Mutating a nanobody against 5-carboxymethyl-2-hydroxymuconate Delta-isomerase

The starting design was a 113-residue nanobody (VHH) directed at 5-carboxymethyl-2-hydroxymuconate Delta-isomerase from Gammaproteobacteria. All structures and binding effects described here were predicted by computation, and none is an experimental finding.

Target sequence: MQRDEALSAFFRLERNVMPHFIIEYSANLEEKIDFQPMFKAFHDYVISTGQFPIGGVRSRAIRLDHFRVADGREEFSLLNLNLKIGHGRSQELKQEVAENVFKILCDFMAPITDTSYCQISFELTELDPVLKFNKNNIHPLFK

Starting design: QVQLVESGGGLVQPGRSLRLSCAASGYTLRYLNMAWYRQAPGKQRELVASIKINGKSKYADSVKGRFTISRDNGKNTVYLQMNSLKPEDTAVYYCNVMFLDYWGQGTQVTVSS

This is the structural model for those sequences.
Amino acid sequence: MQRDEALSAFFRLERNVMPHFIIEYSANLEEKIDFQPMFKAFHDYVISTGQFPIGGVRSRAIRLDHFRVADGREEFSLLNLNLKIGHGRSQELKQEVAENVFKILCDFMAPITDTSYCQISFELTELDPVLKFNKNNIHPLFK
Amino acid sequence: QVQLVESGGGLVQPGRSLRLSCAASGYTLRYLNMAWYRQAPGKQRELVASIKINGKSKYADSVKGRFTISRDNGKNTVYLQMNSLKPEDTAVYYCNVMFLDYWGQGTQVTVSS
Repeated sequence: MQRDEALSAFFRLERNVMPHFIIEYSANLEEKIDFQPMFKAFHDYVISTGQFPIGGVRSRAIRLDHFRVADGREEFSLLNLNLKIGHGRSQELKQEVAENVFKILCDFMAPITDTSYCQISFELTELDPVLKFNKNNIHPLFK
Repeated sequence: QVQLVESGGGLVQPGRSLRLSCAASGYTLRYLNMAWYRQAPGKQRELVASIKINGKSKYADSVKGRFTISRDNGKNTVYLQMNSLKPEDTAVYYCNVMFLDYWGQGTQVTVSS
């Protein structure tokens, strides 16, 4: 009983501390995306699920200077989002989070996709259950 | 800063209805799981109803079938329709983002003869 509870608490802690929102975007989208409101919406959503404490949530966007979309026309653009989360959450929760995060992403990208051409993709991946490491001095600022 | 403003409370007789509103300014509720809570004098605050961004809702057993939570993202507003009110429903009602510990003034609902 006591030993099983300690192991369960350990897994919950690992699950709760490491969501990453990682965007890769083609350079021809530079200045067309306001990333801070988009990241805020992602963070607010996942926190409101009760499954992701705010002090562990992090986002970044990476500009791709070298890219090719379909037949290479210069007006074509791309954006990929990868949400990395800790291992151990149910498939039902992962499906719900993934679908809702993708909907938020598409809402923010609509001004671009309504007026130009952009391939948008999203995937949710799980971090290695063992070989992951984290030192986070921000999380203790939140309770 | 986010401000959530509850309204629509009042004094009503048992069996009557009220509709509470929760509006935000300077912040969009569209991407948030939202909830209504209530607190009667001398009692702990309790969850009454919740609504996810996809529209799925859940209710406390004491209000199932009488209360309905809904949202209107166009008006940036969440509602609680309260039917067949009972004296036991007397409380200050609060809306909030689920799992956040920020509380506004609330709106008083009093059910009395």

Residues are numbered sequentially along each chain, not by an antibody scheme. The nanobody sat on a largely helical surface. In CDR1, Tyr27 hydrogen-bonded to target Lys40 and Asp44, Arg30 formed a salt bridge with target Asp107, and Tyr31 lay on target Ile104, Asp107 and Phe108. Binder Leu32 and Asn33 met target Asp44 and Ser48, respectively. In CDR2, Lys52 paired with target Glu96, and Ile53 rested on target Tyr45 and Asn100. In CDR3, Phe99 and Leu100 covered the target from Ile47 to Gly50. Each trial mutated the best design so far, called the reference, and was compared with it.

Trial 1. Y31M, in CDR1, was predicted to weaken binding. Binder Tyr31 had packed against target Ile104, Asp107 and Phe108 and hydrogen-bonded to Asp107, whereas the methionine variant could not be placed reliably. Methionine is hydrophobic, but it lacks the flat ring and hydroxyl that probably suited this mix of nonpolar and acidic residues.

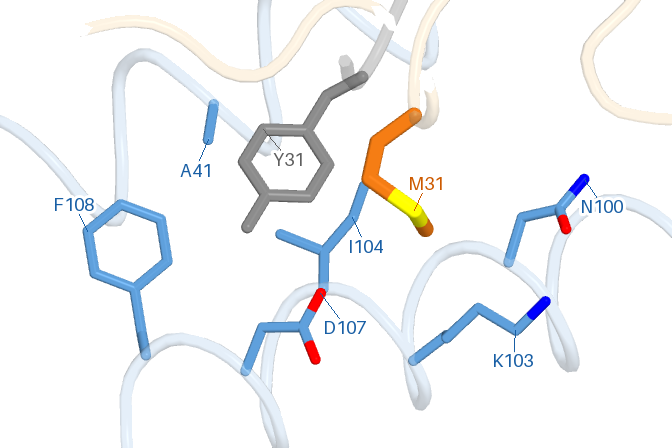
Y31M near target Ile104, Asp107 and Phe108, with the old side chain in gray, the new one in orange and target residues in blue. Dashes in these pictures mark polar contacts in a single prediction; some don't hold up in repeat predictions, and the text doesn't count them.

Trial 2. K52A, in CDR2, left predicted affinity about unchanged, and the starting design remained the reference. Alanine gave up the salt bridge to target Glu96 and made no lasting contact. Hydrogen bonds from binder Tyr27 to target Lys40 and from binder Asn33 to the backbone of target Ser48 also disappeared. The salt bridge apparently contributed little, as is common when water competes for exposed charges.

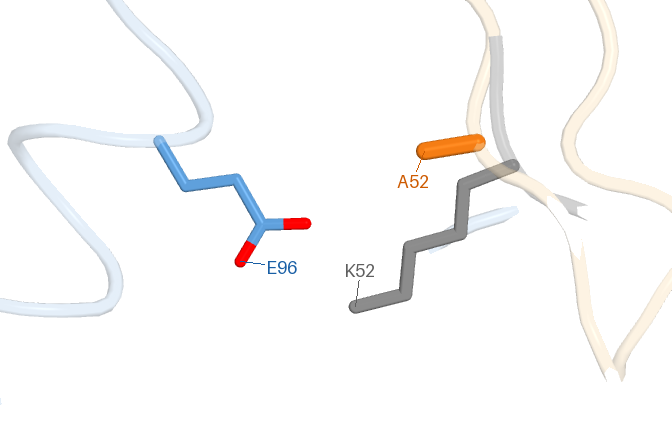
K52A beside target Glu96.

Trial 3. Y31V/N33L underperformed in silico. It removed both the CDR1 tyrosine on the target's Ile104 patch and the asparagine that hydrogen-bonded to target Ser48, and no dependable binding mode emerged. Neither aliphatic replacement can hydrogen-bond through its side chain, but the loss could not be assigned to either mutation alone.

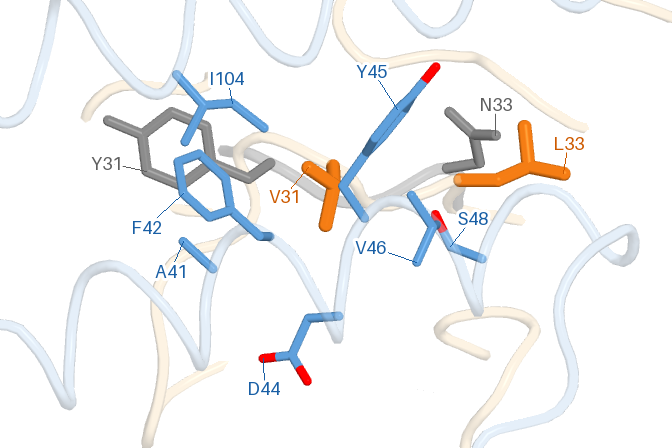
Y31V/N33L laid onto the earlier design's pose, near target Asp44, Tyr45, Ser48 and Ile104.

Trial 4. With N33S, predicted affinity fell. Binder Asn33 had nestled against target Ser48, hydrogen-bonding through its own backbone and also to the backbone of that serine. The variant's placement was uncertain. Serine is polar but shorter, so the reach and geometry of the amide may have mattered.

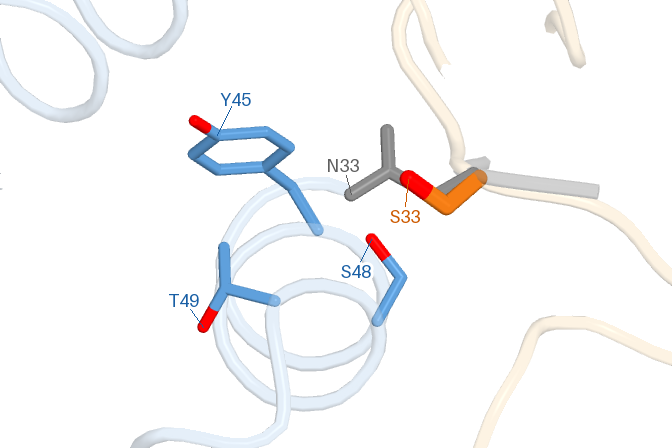
N33S near target Tyr45, Ser48 and Thr49.

Trial 5. The modelled interaction got weaker with Y31L, and the nanobody had no well-defined position on the target. Like methionine, leucine could neither present an aromatic face to target Ile104 and Phe108 nor hydrogen-bond to Asp107. Hydrophobicity alone seemed insufficient here.

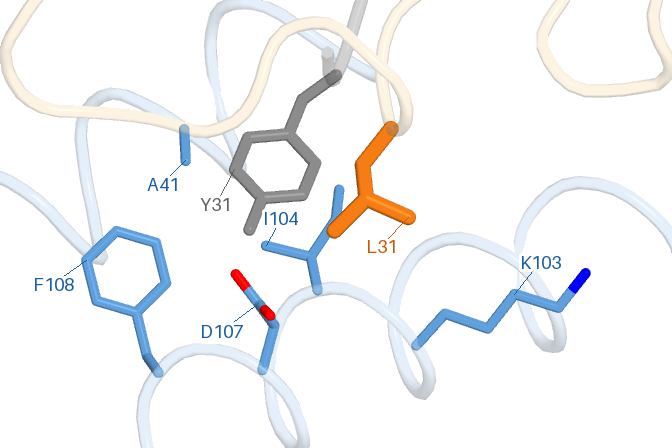
Y31L near target Ile104, Asp107 and Phe108.

Trial 6. L32R, in CDR1, lowered predicted affinity. Binder Leu32 had rested on target Asp44, so arginine might have offered a salt bridge, yet no credible complex formed. The long, charged side chain may have been hard to accommodate so close to the target helix.

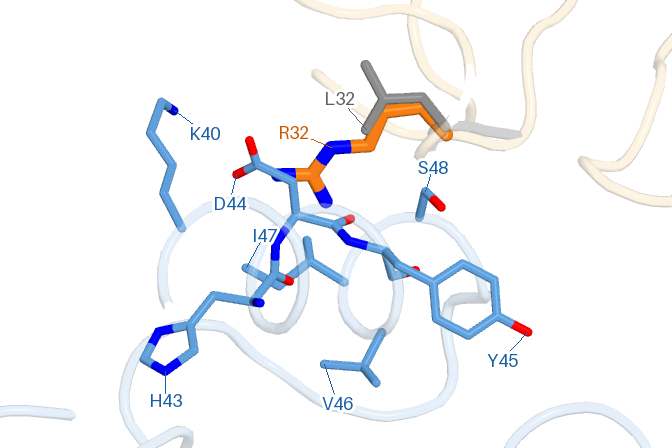
L32R laid onto the earlier design's pose, near target Lys40, Asp44 and Ser48.

Trial 7. R30N/K52Y outperformed the starting design by a wide margin in silico and became the reference. The salt bridges to target Asp107 and Glu96 were gone, and neither new residue touched the target consistently. Binder Tyr27 also lost its hydrogen bond to target Lys40. The gains came in CDR3, where Phe99 reached target Ile47, Leu100 met target Asp44, and Tyr102 hydrogen-bonded to target Lys40. The nanobody may have settled more favorably, although the contacts did not reveal why, or which mutation was responsible.

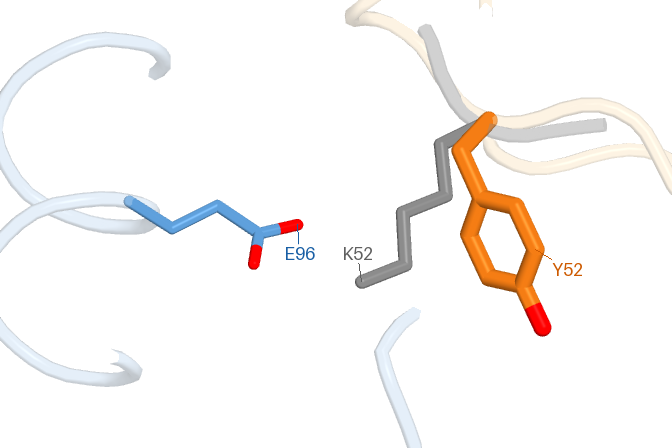
K52Y beside target Glu96.

Trial 8. F99Y, in CDR3, was predicted to weaken binding greatly. Binder Phe99 had lain across target Ile47, Ser48, Thr49 and Gly50. Tyrosine lost Ser48 while keeping the others, and the nanobody shifted. The ring's site, where a helix gives way to a loop, perhaps tolerated an added hydroxyl poorly.

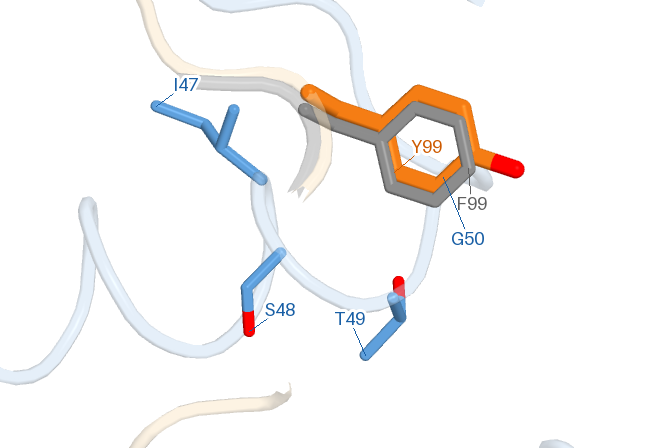
F99Y against target Ile47, Ser48, Thr49 and Gly50.

Trial 9. Predicted affinity fell sharply with N33W. The close, hydrogen-bonded fit of binder Asn33 against target Ser48 gave way to an unreliable placement. Since both a smaller and a much larger residue had fared worse, this CDR1 position probably needed the size and polarity of asparagine.

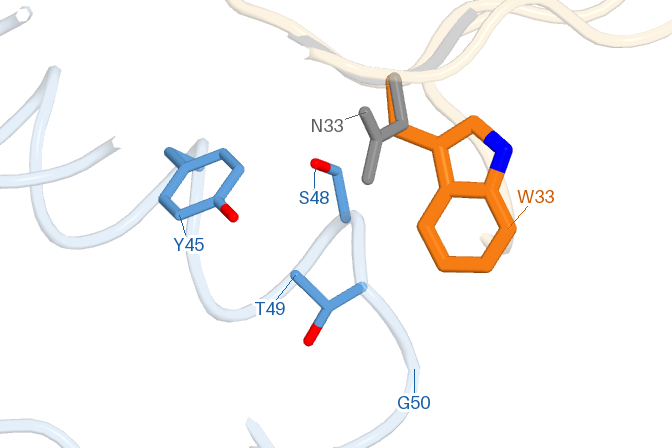
N33W laid onto the earlier design's pose, near target Tyr45, Ser48, Thr49 and Gly50.

Trial 10. F99S underperformed badly in silico, leaving no convincing complex. Serine is too small to replace the ring that had covered target Ile47 through Gly50, and the lost packing was the likely cost.

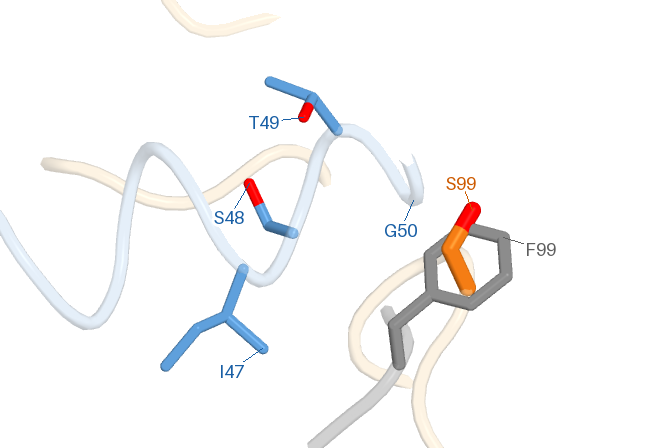
F99S near target Ile47, Ser48, Thr49 and Gly50.

Trial 11. Y102F, in CDR3, made the modelled interaction much weaker. Binder Tyr102 had hydrogen-bonded to target Lys40 and leaned on target Asp44, but the phenylalanine variant could not be positioned with confidence. Only a hydroxyl had been removed, which suggested that this group mattered beside the charged target residues.

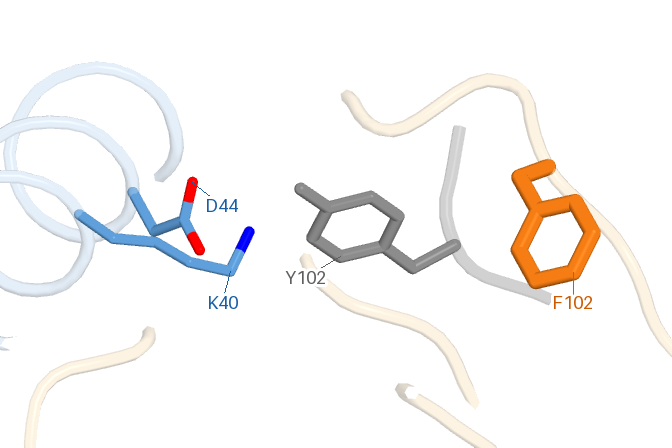
Y102F laid onto the earlier design's pose, near target Lys40 and Asp44.

Trial 12. F99R brought a steep fall in predicted affinity. The binder's packing over target Ile47 through Gly50 was replaced by no reliable arrangement. Arginine supplied bulk, but its charge had no acidic partner in that stretch. Together with tyrosine and serine, it pointed to a preference for a wholly nonpolar ring.

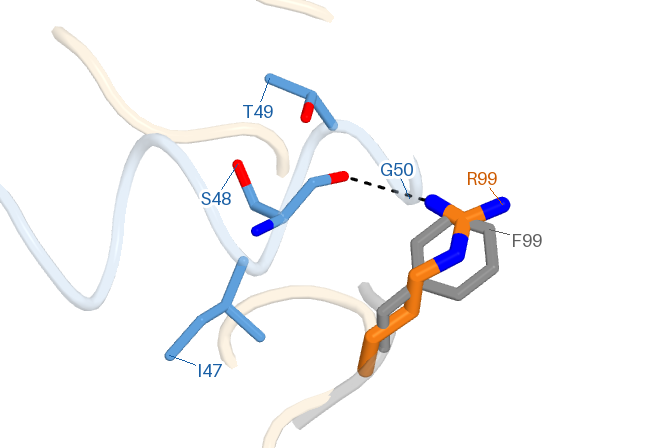
F99R near target Ile47, Ser48, Thr49 and Gly50.

Trial 13. M98E, in CDR3, was predicted to weaken binding severely. Binder Met98 had only grazed target Ile47 and Ser48, yet the glutamate variant lacked a settled binding mode. Such light contact did not explain the loss, though a new charge might have been costly to bury or might have disturbed the loop.

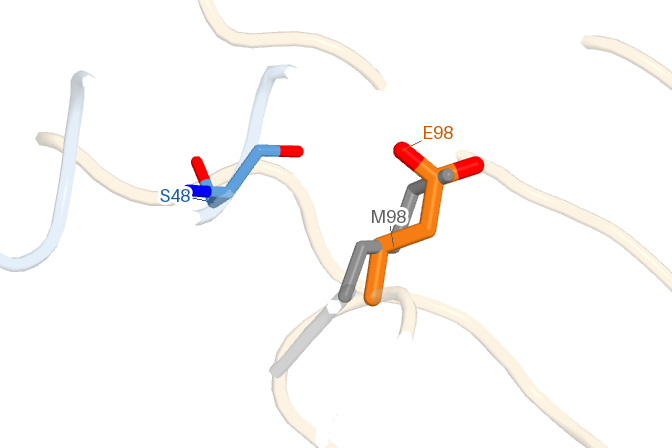
M98E laid onto the earlier design's pose, beside target Ser48.

Trial 14. With L32V, predicted affinity rose, and the mutation was carried forward. Valine kept the contact with target Asp44, and binder Tyr27 now packed against that aspartate too. A shorter side chain may have let CDR1 sit closer to the helix, consistent with the poor showing of arginine.

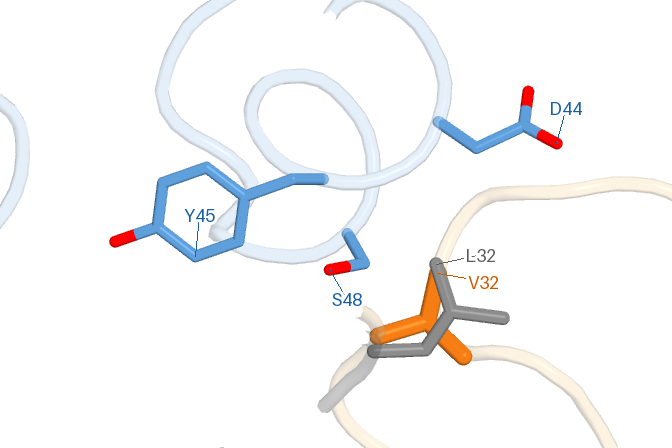
L32V near target Asp44, Tyr45 and Ser48.

Trial 15. Y52T, in CDR2, was predicted to strengthen binding greatly and gave the new reference. Tyrosine had made no persistent contact, and threonine merely brushed target Glu96. Elsewhere, binder Asn54 gained a hydrogen bond to target Asn100, while binder Val32 and Met98 packed against target Ser48. Threonine may have helped its neighbors settle. Small size alone was an unlikely explanation, since alanine had brought no gain in the starting design.

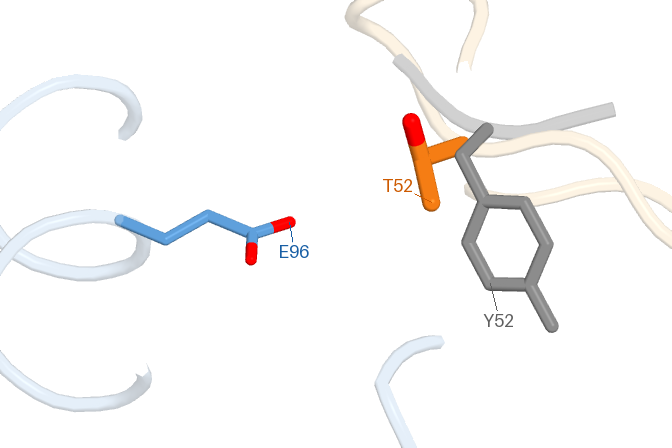
Y52T beside target Glu96.

Trial 16. The modelled interaction got far weaker with V32I/F99Y, which was not kept. Binder Ile32 retained target Asp44 but lost Ser48, while Tyr99 touched the same target residues as phenylalanine had. F99Y alone had been damaging in trial 8, making it a plausible cause, but the larger residue at position 32 could also have contributed.

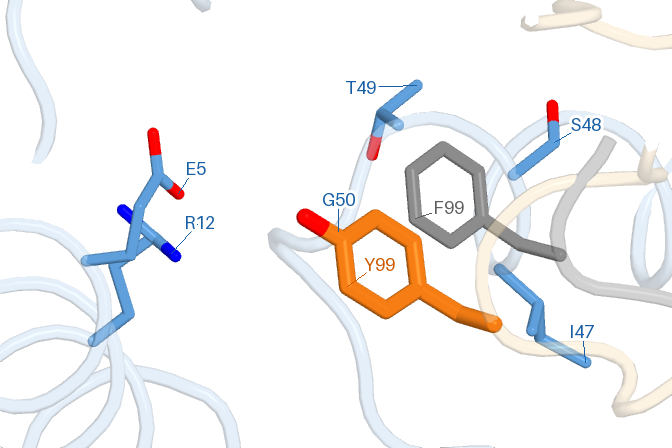
F99Y near target Ile47, Ser48, Thr49 and Gly50, with target Glu5 and Arg12 also drawn.

The best design came from trial 15 and carried R30N/L32V/K52T. It far outperformed the starting design in silico, and its interface was predicted with confidence.

Final design: QVQLVESGGGLVQPGRSLRLSCAASGYTLNYVNMAWYRQAPGKQRELVASITINGKSKYADSVKGRFTISRDNGKNTVYLQMNSLKPEDTAVYYCNVMFLDYWGQGTQVTVSS

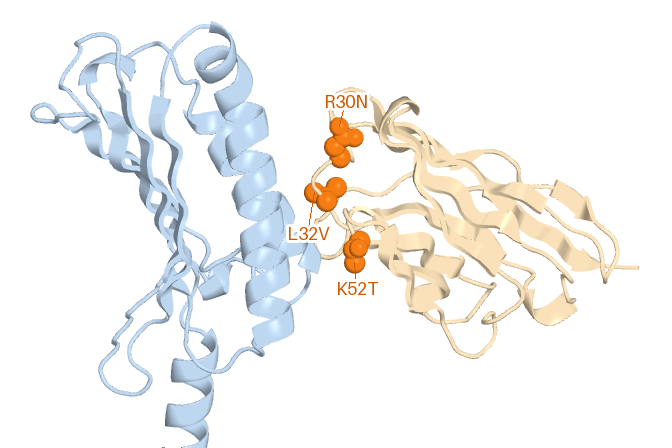
The final complex, with the target in pale blue, the binder in pale orange and side chains that differ from the start as orange spheres.

For this target, the predictions favored close packing and well-placed hydrogen bonds from uncharged side chains. The binder's key positions were Tyr31, with a ring on target Ile104 and Phe108 and a hydrogen bond to Asp107; Asn33, a compact amide at target Ser48; Phe99, a nonpolar ring over target Ile47 through Gly50; and Tyr102, with a hydroxyl for target Lys40. Compact valine was preferred at binder position 32, threonine at 52, and methionine over glutamate at 98. Binder Tyr27, Ile53, Asn54 and Leu100 completed the interface but were never varied.

The starting salt bridges appeared dispensable. The predictions argued against aliphatic replacements for binder Tyr31, resizing Asn33, removing the hydroxyl of Tyr102 or adding one to Phe99, and introducing charge at positions 32, 98 or 99.